# Side chains at the interface of a minibinder and a DUF3558 protein

The surface covered by this binder is the edge and face of a β-sheet in a DUF3558 domain-containing protein from Saccharopolyspora. A short stretch of helix borders the site, along with several loops, one of which presents a glutamate and a tryptophan side by side. The binder, a 64-residue miniprotein with four strands and a helix, laid its fourth strand along the target through backbone hydrogen bonds.

Target sequence: MTVHTTRTTLIIATSAITLGLAGCATPGTPEPTPRPETSTAANDPFNIDQPKNLAAVSAPCQLLSQNQLQELSAGQAEPGESEWGQENCRWSNQLFAVNISPDTVQGQGISWMAKTAGDNGKPDANVNGYPAVHYAETRGSCATIVGTSDTETFLVNYQIGSEGRGNPEYENPCGMADKIAGMVLENLPPA

Starting binder sequence: QKPGSKRFEFELPNNWKLIVIIKEDYIVYDLFKDGLGITEIQLKRDDPEVLREVLEIVSKQLNQ

The two are predicted to dock like this:
């Protein structure tokens, strides 16, 4: 009885099958060879060509420079902490309030934010070439969330103050949130 | 947080959570989904439209 020989032969198997694979099959997709791969990234609305190192700024109240704060006529800096445990900063006076809340610790980027908090799963803003979404827009307030890398974002939440109402410089909440987000991006080092 | 603030947590359907923190000059509204913080919204507390607008935002998230 016995010897089973085997089918091992089928090892034979061996031979054929493995090789077949070389050619196979798996790659059901056409192999696109001649082009640089960068074109795939160009079709991604969440693509970030020049990631920023948001985590390198350890003090969020330094995310806006003194010249930028003077340009805004911002209030005094008030350091704080978000409910996900990361430091943030608030500036508030009678013209407006803004808080800037980085997220370098939760591992979620702007794509997740757009799909979770946004209206259609796509960016609805672009700030200095960075994908962004608006959130919580009202007549007097808006948050702009910006992707700085695939897994890091920061939020700029703006609210007009009583002395800012009637002043066109302060009356566009999403425009101001975007402007301030752009100022933050100018201060971030490259990743 | 500063002393004297009041904190409320509301567990919502579909693994949403709302945290509301009432401070002297502003109110914090934070939404979490699946244990991850989405936003930190800080709004001056003397604006009567803010509460309605926050409720609209939360209601929209609960219906997704």
């Amino acid at each position: 009885m016995t010897v089973h020989t085997t089918r091992t032969t089928l090892i034979i198997a061996t031979s054929a099958i493995t090789l077949g694979l070389a050619g196979c099959a798996t790659p059901g997709t056409p192999e696109p060879t001649p082009r640089p791969e960068t074109s795939t990234a160009a079709n991604d609305p969440f693509n970030i060509d020049q990631p920023k190192n948001l985590a390198a700024v350890s003090a969020p109240c330094q995310l806006l420079s003194q010249n930028q704060l003077q340009e805004l006529s911002a209030g005094q800096a008030e350091p704080g902490e978000s409910e996900w445990g990361q430091e943030n900063c608030r500036w508030s006076n009678q013209l407006f309030a803004v808080n800037i809340s980085p997220d370098t610790v939760q591992g979620q980027g702007i794509s997740w934010m757009a799909k979770t908090a946004g209206d259609n799963g796509k960016p609805d803003a672009n700030v200095n070439g960075y994908p962004a979404v608006h959130y919580a827009e009202t007549r007097g307030s808006c948050a702009t969330i910006v992707g700085t890398s695939d897994t890091e974002t920061f939020l700029v939440n703006y609210q007009i103050g009583s002395e800012g109402r009637g002043n066109p410089e302060y009356e566009n909440p999403c425009g101001m949130a975007d402007k301030i987000a752009g100022m933050v991006l100018e201060n971030l080092p490259p990743a | 947080q500063k002393p004297g603030s009041k904190r409320f947590e509301f567990e919502l359907p579909n693994n949403w959570k709302l945290i509301v923190i009432i401070k002297e000059d502003y109110i914090v509204y934070d939404l979490f989904k699946d244990g991850l913080g989405i936003t930190e919204i800080q709004l001056k507390r003397d604006d009567p439209e803010v509460l309605r607008e926050v409720l609209e935002i939360v209601s929209k998230q609960l219906n997704q």

The structures and binding effects described here came from a structure prediction model, so they are presumably sensible guesses, but none was measured. Each variant carried one substitution and was compared with the template, meaning the best design up to that point.

## Strands 3 and 4 near target Glu83 and Trp84

E40Y, in the binder's fourth strand, underperformed the starting template in silico. Glu40 had rested against target Ser82 and Trp84 and made a backbone hydrogen bond to target Asn99. The tyrosine still touched Ser82 and lay against target Asn88 and Asn99, while binder Ile38 reached target Ala117, but the Trp84 contact and the backbone bond were gone. The bulky ring may have disturbed the pairing of the strands, a cost that new side-chain contacts do not necessarily repay.

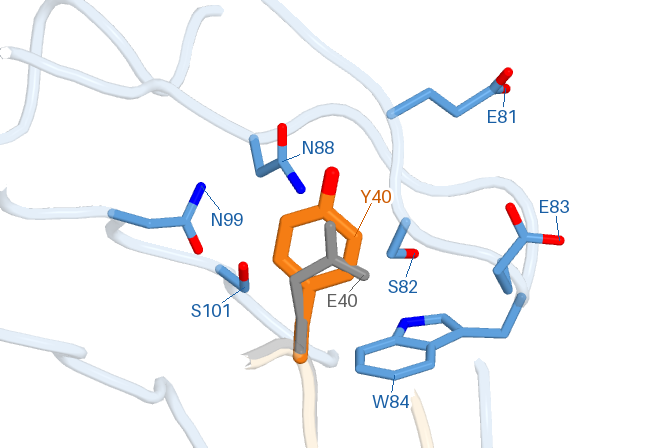
E40Y is shown with the old side chain in gray, the new one in orange and target residues, including Ser82, Trp84, Asn88 and Asn99, in blue. Throughout, dashed lines are the polar contacts of just the one model drawn; the text counts only contacts that most of the models share.

D30Y, in the third strand, was predicted to be harmless but brought no gain, so the template stayed. Binder Asp30 had sat close to the like charge of target Glu83. Tyrosine removed that pairing, spread over target Ser82, Glu83 and Trp84, and hydrogen-bonded to the Glu83 backbone. Elsewhere, binder Glu40 gained hydrogen bonds to target Ser82 and Ser101 but lost its backbone bond to Asn99, and some packing by binder Ile19 and Thr39 disappeared. Gains and losses may have cancelled.

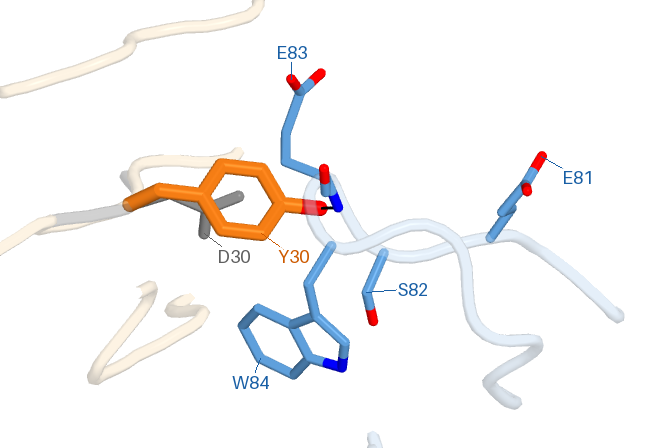
D30Y is shown beside target Glu81, Ser82, Glu83 and Trp84.

The G37K variant, altered early in the fourth strand, was predicted to bind more weakly. The lysine kept the glycine's backbone hydrogen bond to target Gln106 and added a contact with target Trp84. Several neighbours also gained contacts, but binder Phe32 came away from target Glu83, and binder Thr39 from target Leu155. Glycine fits where space is tight, so a long charged side chain may have forced an unfavorable adjustment around it.

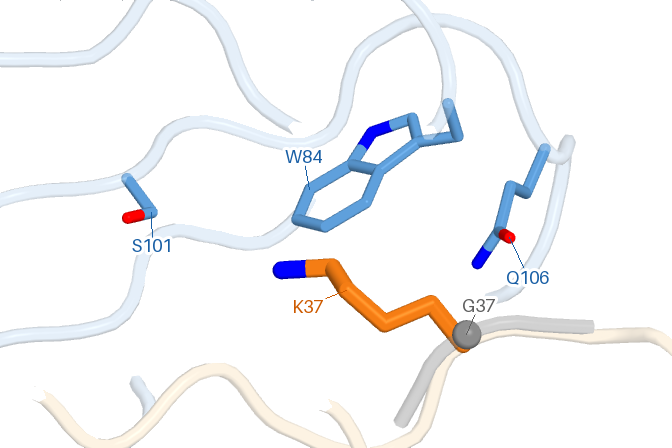
G37K is shown with target Trp84, Ser101 and Gln106.

With D30N, predicted binding was essentially unchanged, and the substitution was not kept. Asparagine has nearly the shape of aspartate without the charge, and it lay against target Glu83 as before. This was a fairly clean test of the apparent repulsion between the acids, and it suggested that their closeness cost little.

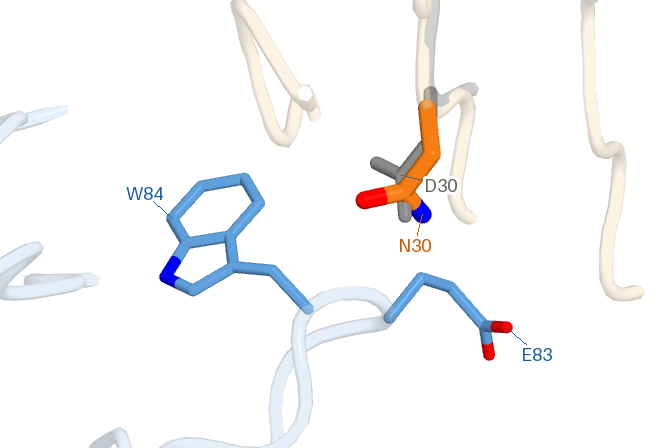
D30N is shown next to target Glu83 and Trp84.

## Around target Arg90

Q42V, in the fourth strand, gave a poorer predicted binder. Gln42 had hydrogen-bonded to target Arg90 through its side chain. Valine preserved the packing against target Arg90 and Asn99 and the backbone bond to Asn157, but could not supply that polar interaction. The strand also lost contacts at binder Thr39, Glu40 and Ile41, including the backbone bond to target Asn99. Although valine generally suits β-strands, this site appeared to need the reach and polarity of glutamine.

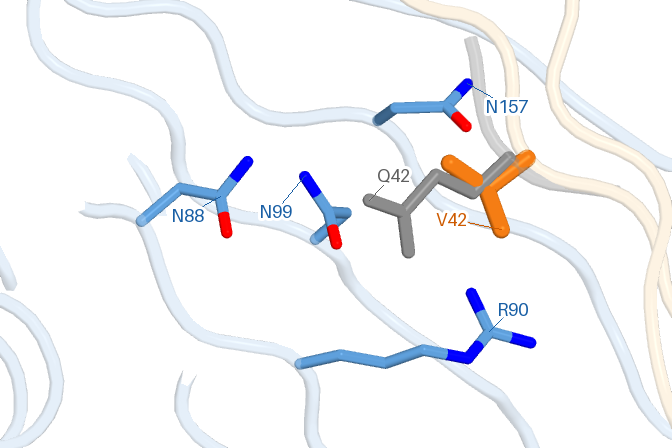
Q42V is shown among target Asn88, Arg90, Asn99 and Asn157.

In the third strand, Y26E was predicted to be harmful. The ring of Tyr26 had leaned on target Arg90. Glutamate formed a salt bridge with that arginine, but also brought its negative charge near target Glu78, and binder Lys44 lost a hydrogen bond to target Ser92. The salt bridge probably could not make up for the missing ring and the neighbouring acid.

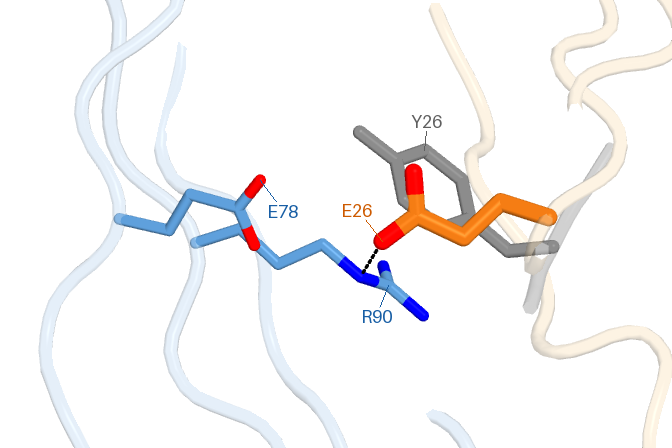
Y26E is shown with target Glu78 and Arg90.

## The face of strand 3

The F32Q variant performed on a par with the template in silico and was set aside. Phe32 had touched target Glu83, whereas glutamine found no lasting partner on the target. Binder Glu40 meanwhile gained a hydrogen bond to the Glu83 backbone. Either the aromatic contact was worth little or the new bond compensated for it.

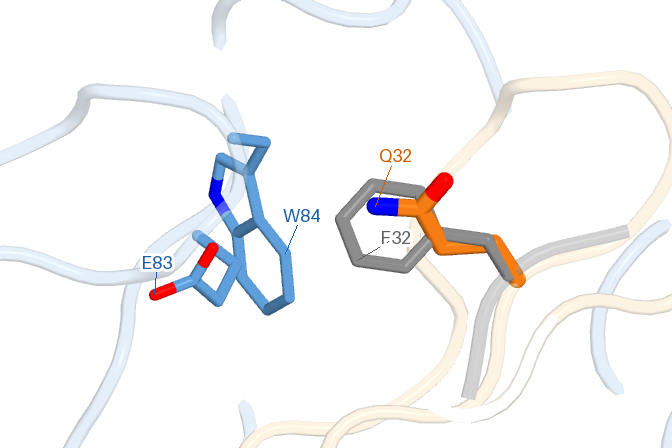
F32Q is shown near target Glu83 and Trp84.

D30T made no clear difference to predicted binding, leaving the starting design as the template. Threonine removed the charge beside target Glu83 and touched both Glu83 and Trp84. Binder Glu40 picked up hydrogen bonds to target Ser82 and Ser101, while binder Thr39 left target Leu155. With aspartate, tyrosine, asparagine and threonine all faring alike, position 30 seemed tolerant of both size and charge.

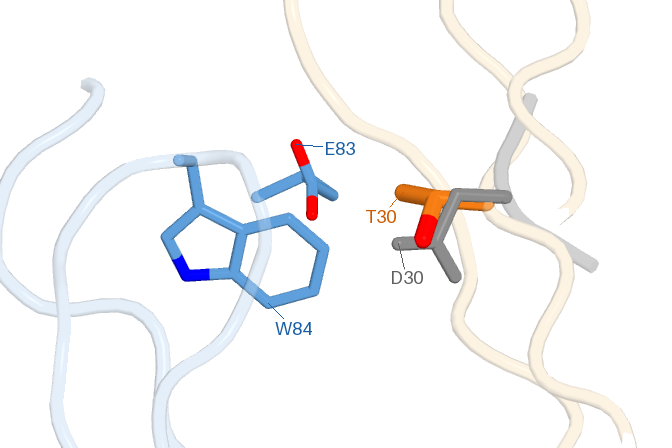
D30T is shown against target Glu83 and Trp84.

## The end of strand 4, the helix and the periphery

The L43T variant, changed near the end of the fourth strand, was predicted to bind far more tightly and became the template. Leu43 had simply pressed against target Gln159, whereas the threonine hydrogen-bonded to it. A small polar side chain that favors strands plausibly suited this amide better than a larger, purely hydrophobic one.

The change also spread along the interface. Binder Leu36, Ile38 and Glu40 gained interactions with target Gln106, Tyr135 and Ser82, respectively. Binder Thr39 and Gln42 lost some packing, and the salt bridge from binder Asp47 to target Arg165 was absent in this model. The new bond to Gln159 was the most direct explanation, though the wider adjustment may have contributed.

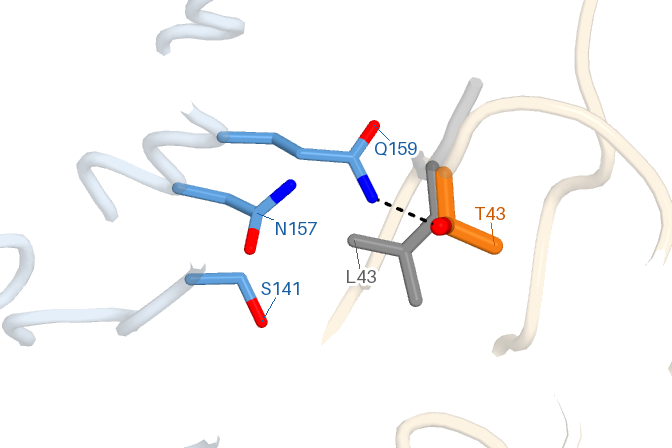
L43T is shown with target Ser141, Asn157 and Gln159.

R7K, made in the first strand of the Thr43 template, was predicted to be neutral and was not carried forward. Lysine formed a salt bridge with target Glu83 just as arginine had. Either positive side chain could apparently fill the role.

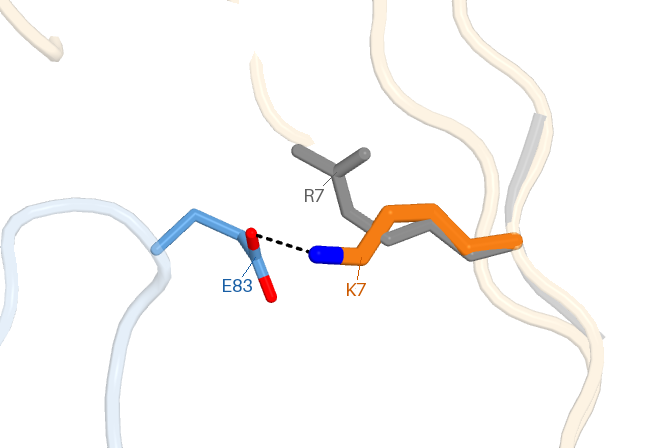
The binder's R7K substitution is shown with target Glu83.

V54Y, in the binder's helix, outperformed the template in silico and was carried forward alongside L43T. Val54 had only grazed target Ala136, while the longer tyrosine settled against it. Binder Asp30 and Phe32 also gained contact with target Trp84, and binder Thr39 returned to target Leu155, although binder Ile38 and Glu40 parted from target Tyr135 and Ser82, respectively. An alanine leaves room for a large partner, and the ring probably filled space that valine could not reach.

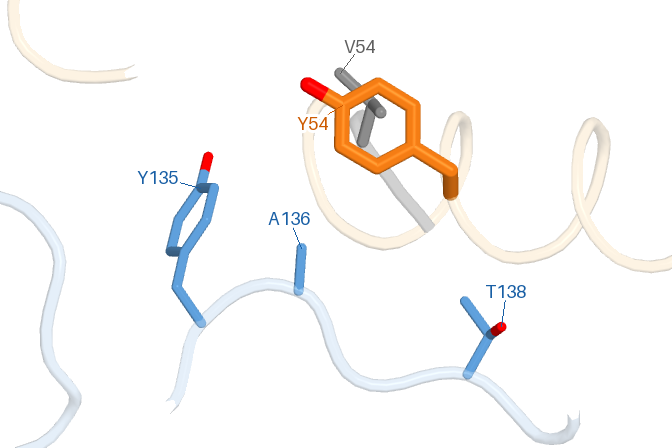
V54Y is shown with target Tyr135, Ala136 and Thr138, with the old binder laid onto the new pose.

D47N, in the loop leading to the helix, produced a poorer predicted binder. In the template bearing Thr43 and Tyr54, Asp47 once again formed a salt bridge with target Arg165. Asparagine made only glancing contact with target Gln159, Ile160 and Arg165. Because the shape hardly changed, loss of the charge was the likely cause. The same exchange had been neutral at binder position 30, where the aspartate faced another acid.

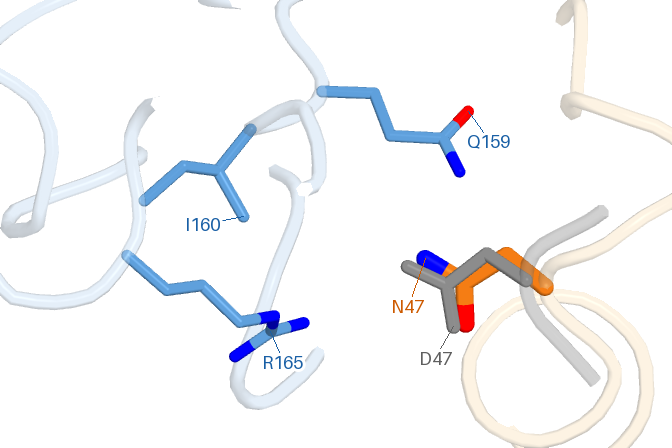
D47N is shown beside target Gln159, Ile160 and Arg165.

Near the binder's amino terminus, S5D was predicted to be harmless, with no benefit that would change the template. Neither serine nor aspartate at this loop position held any persistent contact with the target, so the added charge presumably had little to act on.

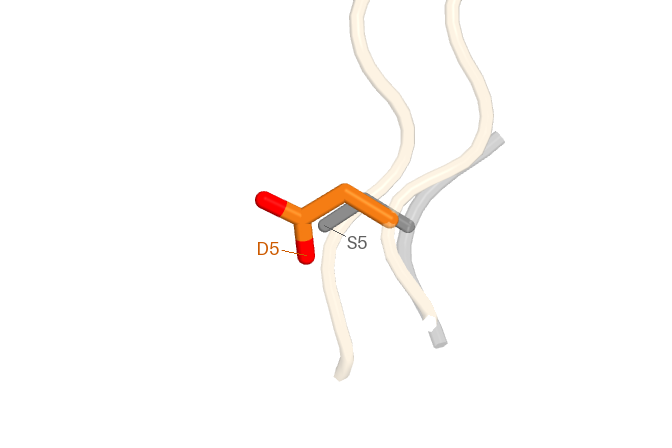
S5D is shown with no target residue close enough to be drawn.

## The flanks of the binder's sheet

The Y26K variant underperformed the template in silico by a wide margin. In this template, binder Tyr26 lay against both target Glu78 and Arg90 and hydrogen-bonded to Glu78. Lysine made a salt bridge with Glu78 but placed its positive charge beside Arg90, and extra packing by binder Glu40 and Gln42 did not rescue it. This mirrored Y26E on the earlier template: each charge attracted one member of the target pair and opposed the other. A neutral ring with a hydroxyl group could apparently accommodate both.

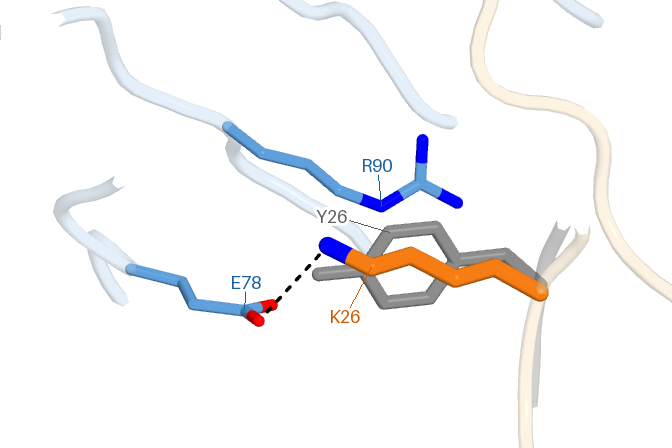
Y26K is shown with target Glu78 and Arg90.

L36E, at the start of the fourth strand, left predicted binding about where it was and was not adopted. Leu36 had only brushed target Gln106 and Gln108 in this template. Glutamate hydrogen-bonded to Gln108 and touched target Trp112. At the rim of an interface, water competes for polar groups, which may explain why the added bond brought no advantage.

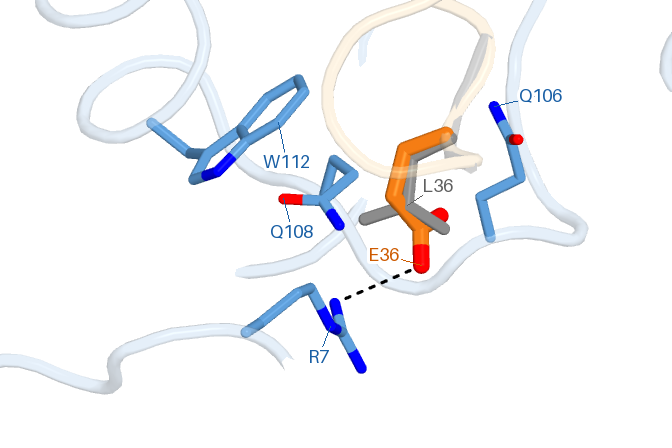
L36E is shown near target Gln106, Gln108 and Trp112.

L36K put the opposite charge at the same position and matched the template in silico without replacing it. Lysine lay along target Gln108, where leucine had made only light contact. Since hydrophobic, acidic and basic side chains all fared similarly, this side chain probably contributed little.

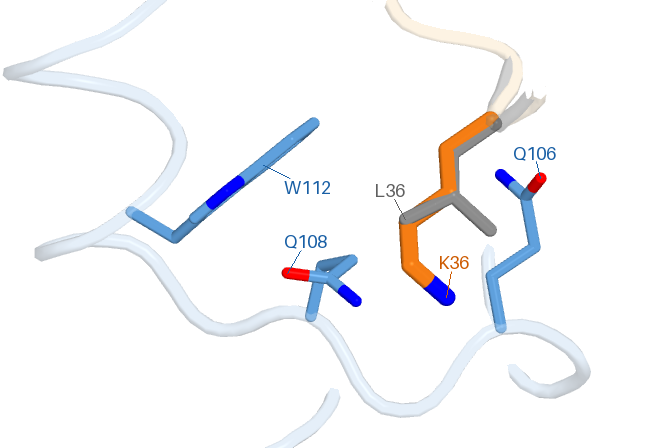
L36K is shown with target Gln106, Gln108 and Trp112, with the old binder laid onto the new pose.

I38H, on the fourth strand facing the target's helix, was predicted to bind neither more tightly nor more weakly, and isoleucine stayed. Ile38 had rested on target Met113 and Thr116. Histidine kept those contacts, extended to target Trp112 and Ala117, and hydrogen-bonded to Thr116, while binder Lys33 shifted from Thr116 to Trp112. The cost of partly burying a more polar side chain may have offset the broader contact.

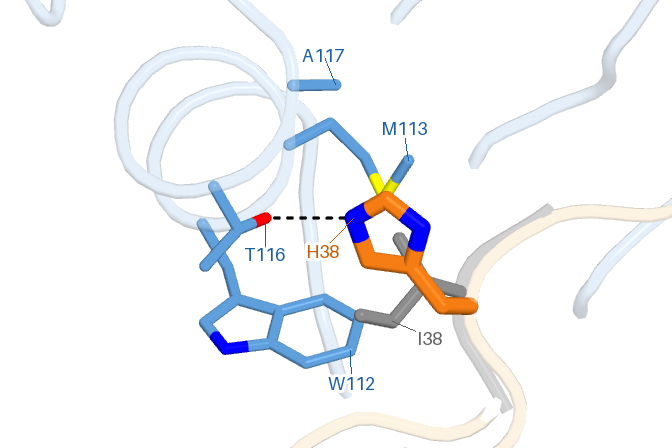
I38H is shown against target Trp112, Met113, Thr116 and Ala117.

## The interface as a whole

The best design of the series was L43T+V54Y, a far better predicted binder than the starting sequence, with a confidently modelled interface. The substitutions were introduced separately, and L43T made the larger predicted step.

Final binder sequence: QKPGSKRFEFELPNNWKLIVIIKEDYIVYDLFKDGLGITEIQTKRDDPEVLREYLEIVSKQLNQ

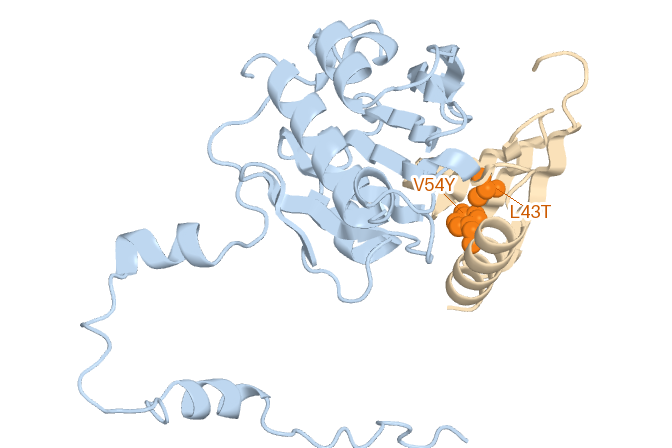
The whole final complex is shown with the target in pale blue, the binder in pale orange and the side chains of L43T+V54Y as orange spheres.

The predictions favor a binder whose fourth strand makes backbone hydrogen bonds from positions 37, 40, 42 and 44 to target Gln106, Asn99, Asn157 and Gln159. Along that strand, they favor glycine at 37, glutamate over a bulky ring at 40, a glutamine at 42 that can bond to target Arg90, and especially a small hydrogen-bonding residue such as threonine at 43, facing target Gln159. Around it, they favor a neutral tyrosine at binder position 26 across target Glu78 and Arg90, an acid at 47 for target Arg165, and a large side chain such as tyrosine at 54 to reach target Ala136.

Binder positions 5, 7, 30, 32, 36 and 38 tolerated the substitutions tried, although only positive residues were compared at 7, and extra contacts at these sites did not improve predicted binding. The changes to avoid, according to the predictions, are a charge of either sign at 26, loss of the polar side chain at 42 or the charge at 47, and added bulk at 37 or 40, where the binder's strand lies along the target.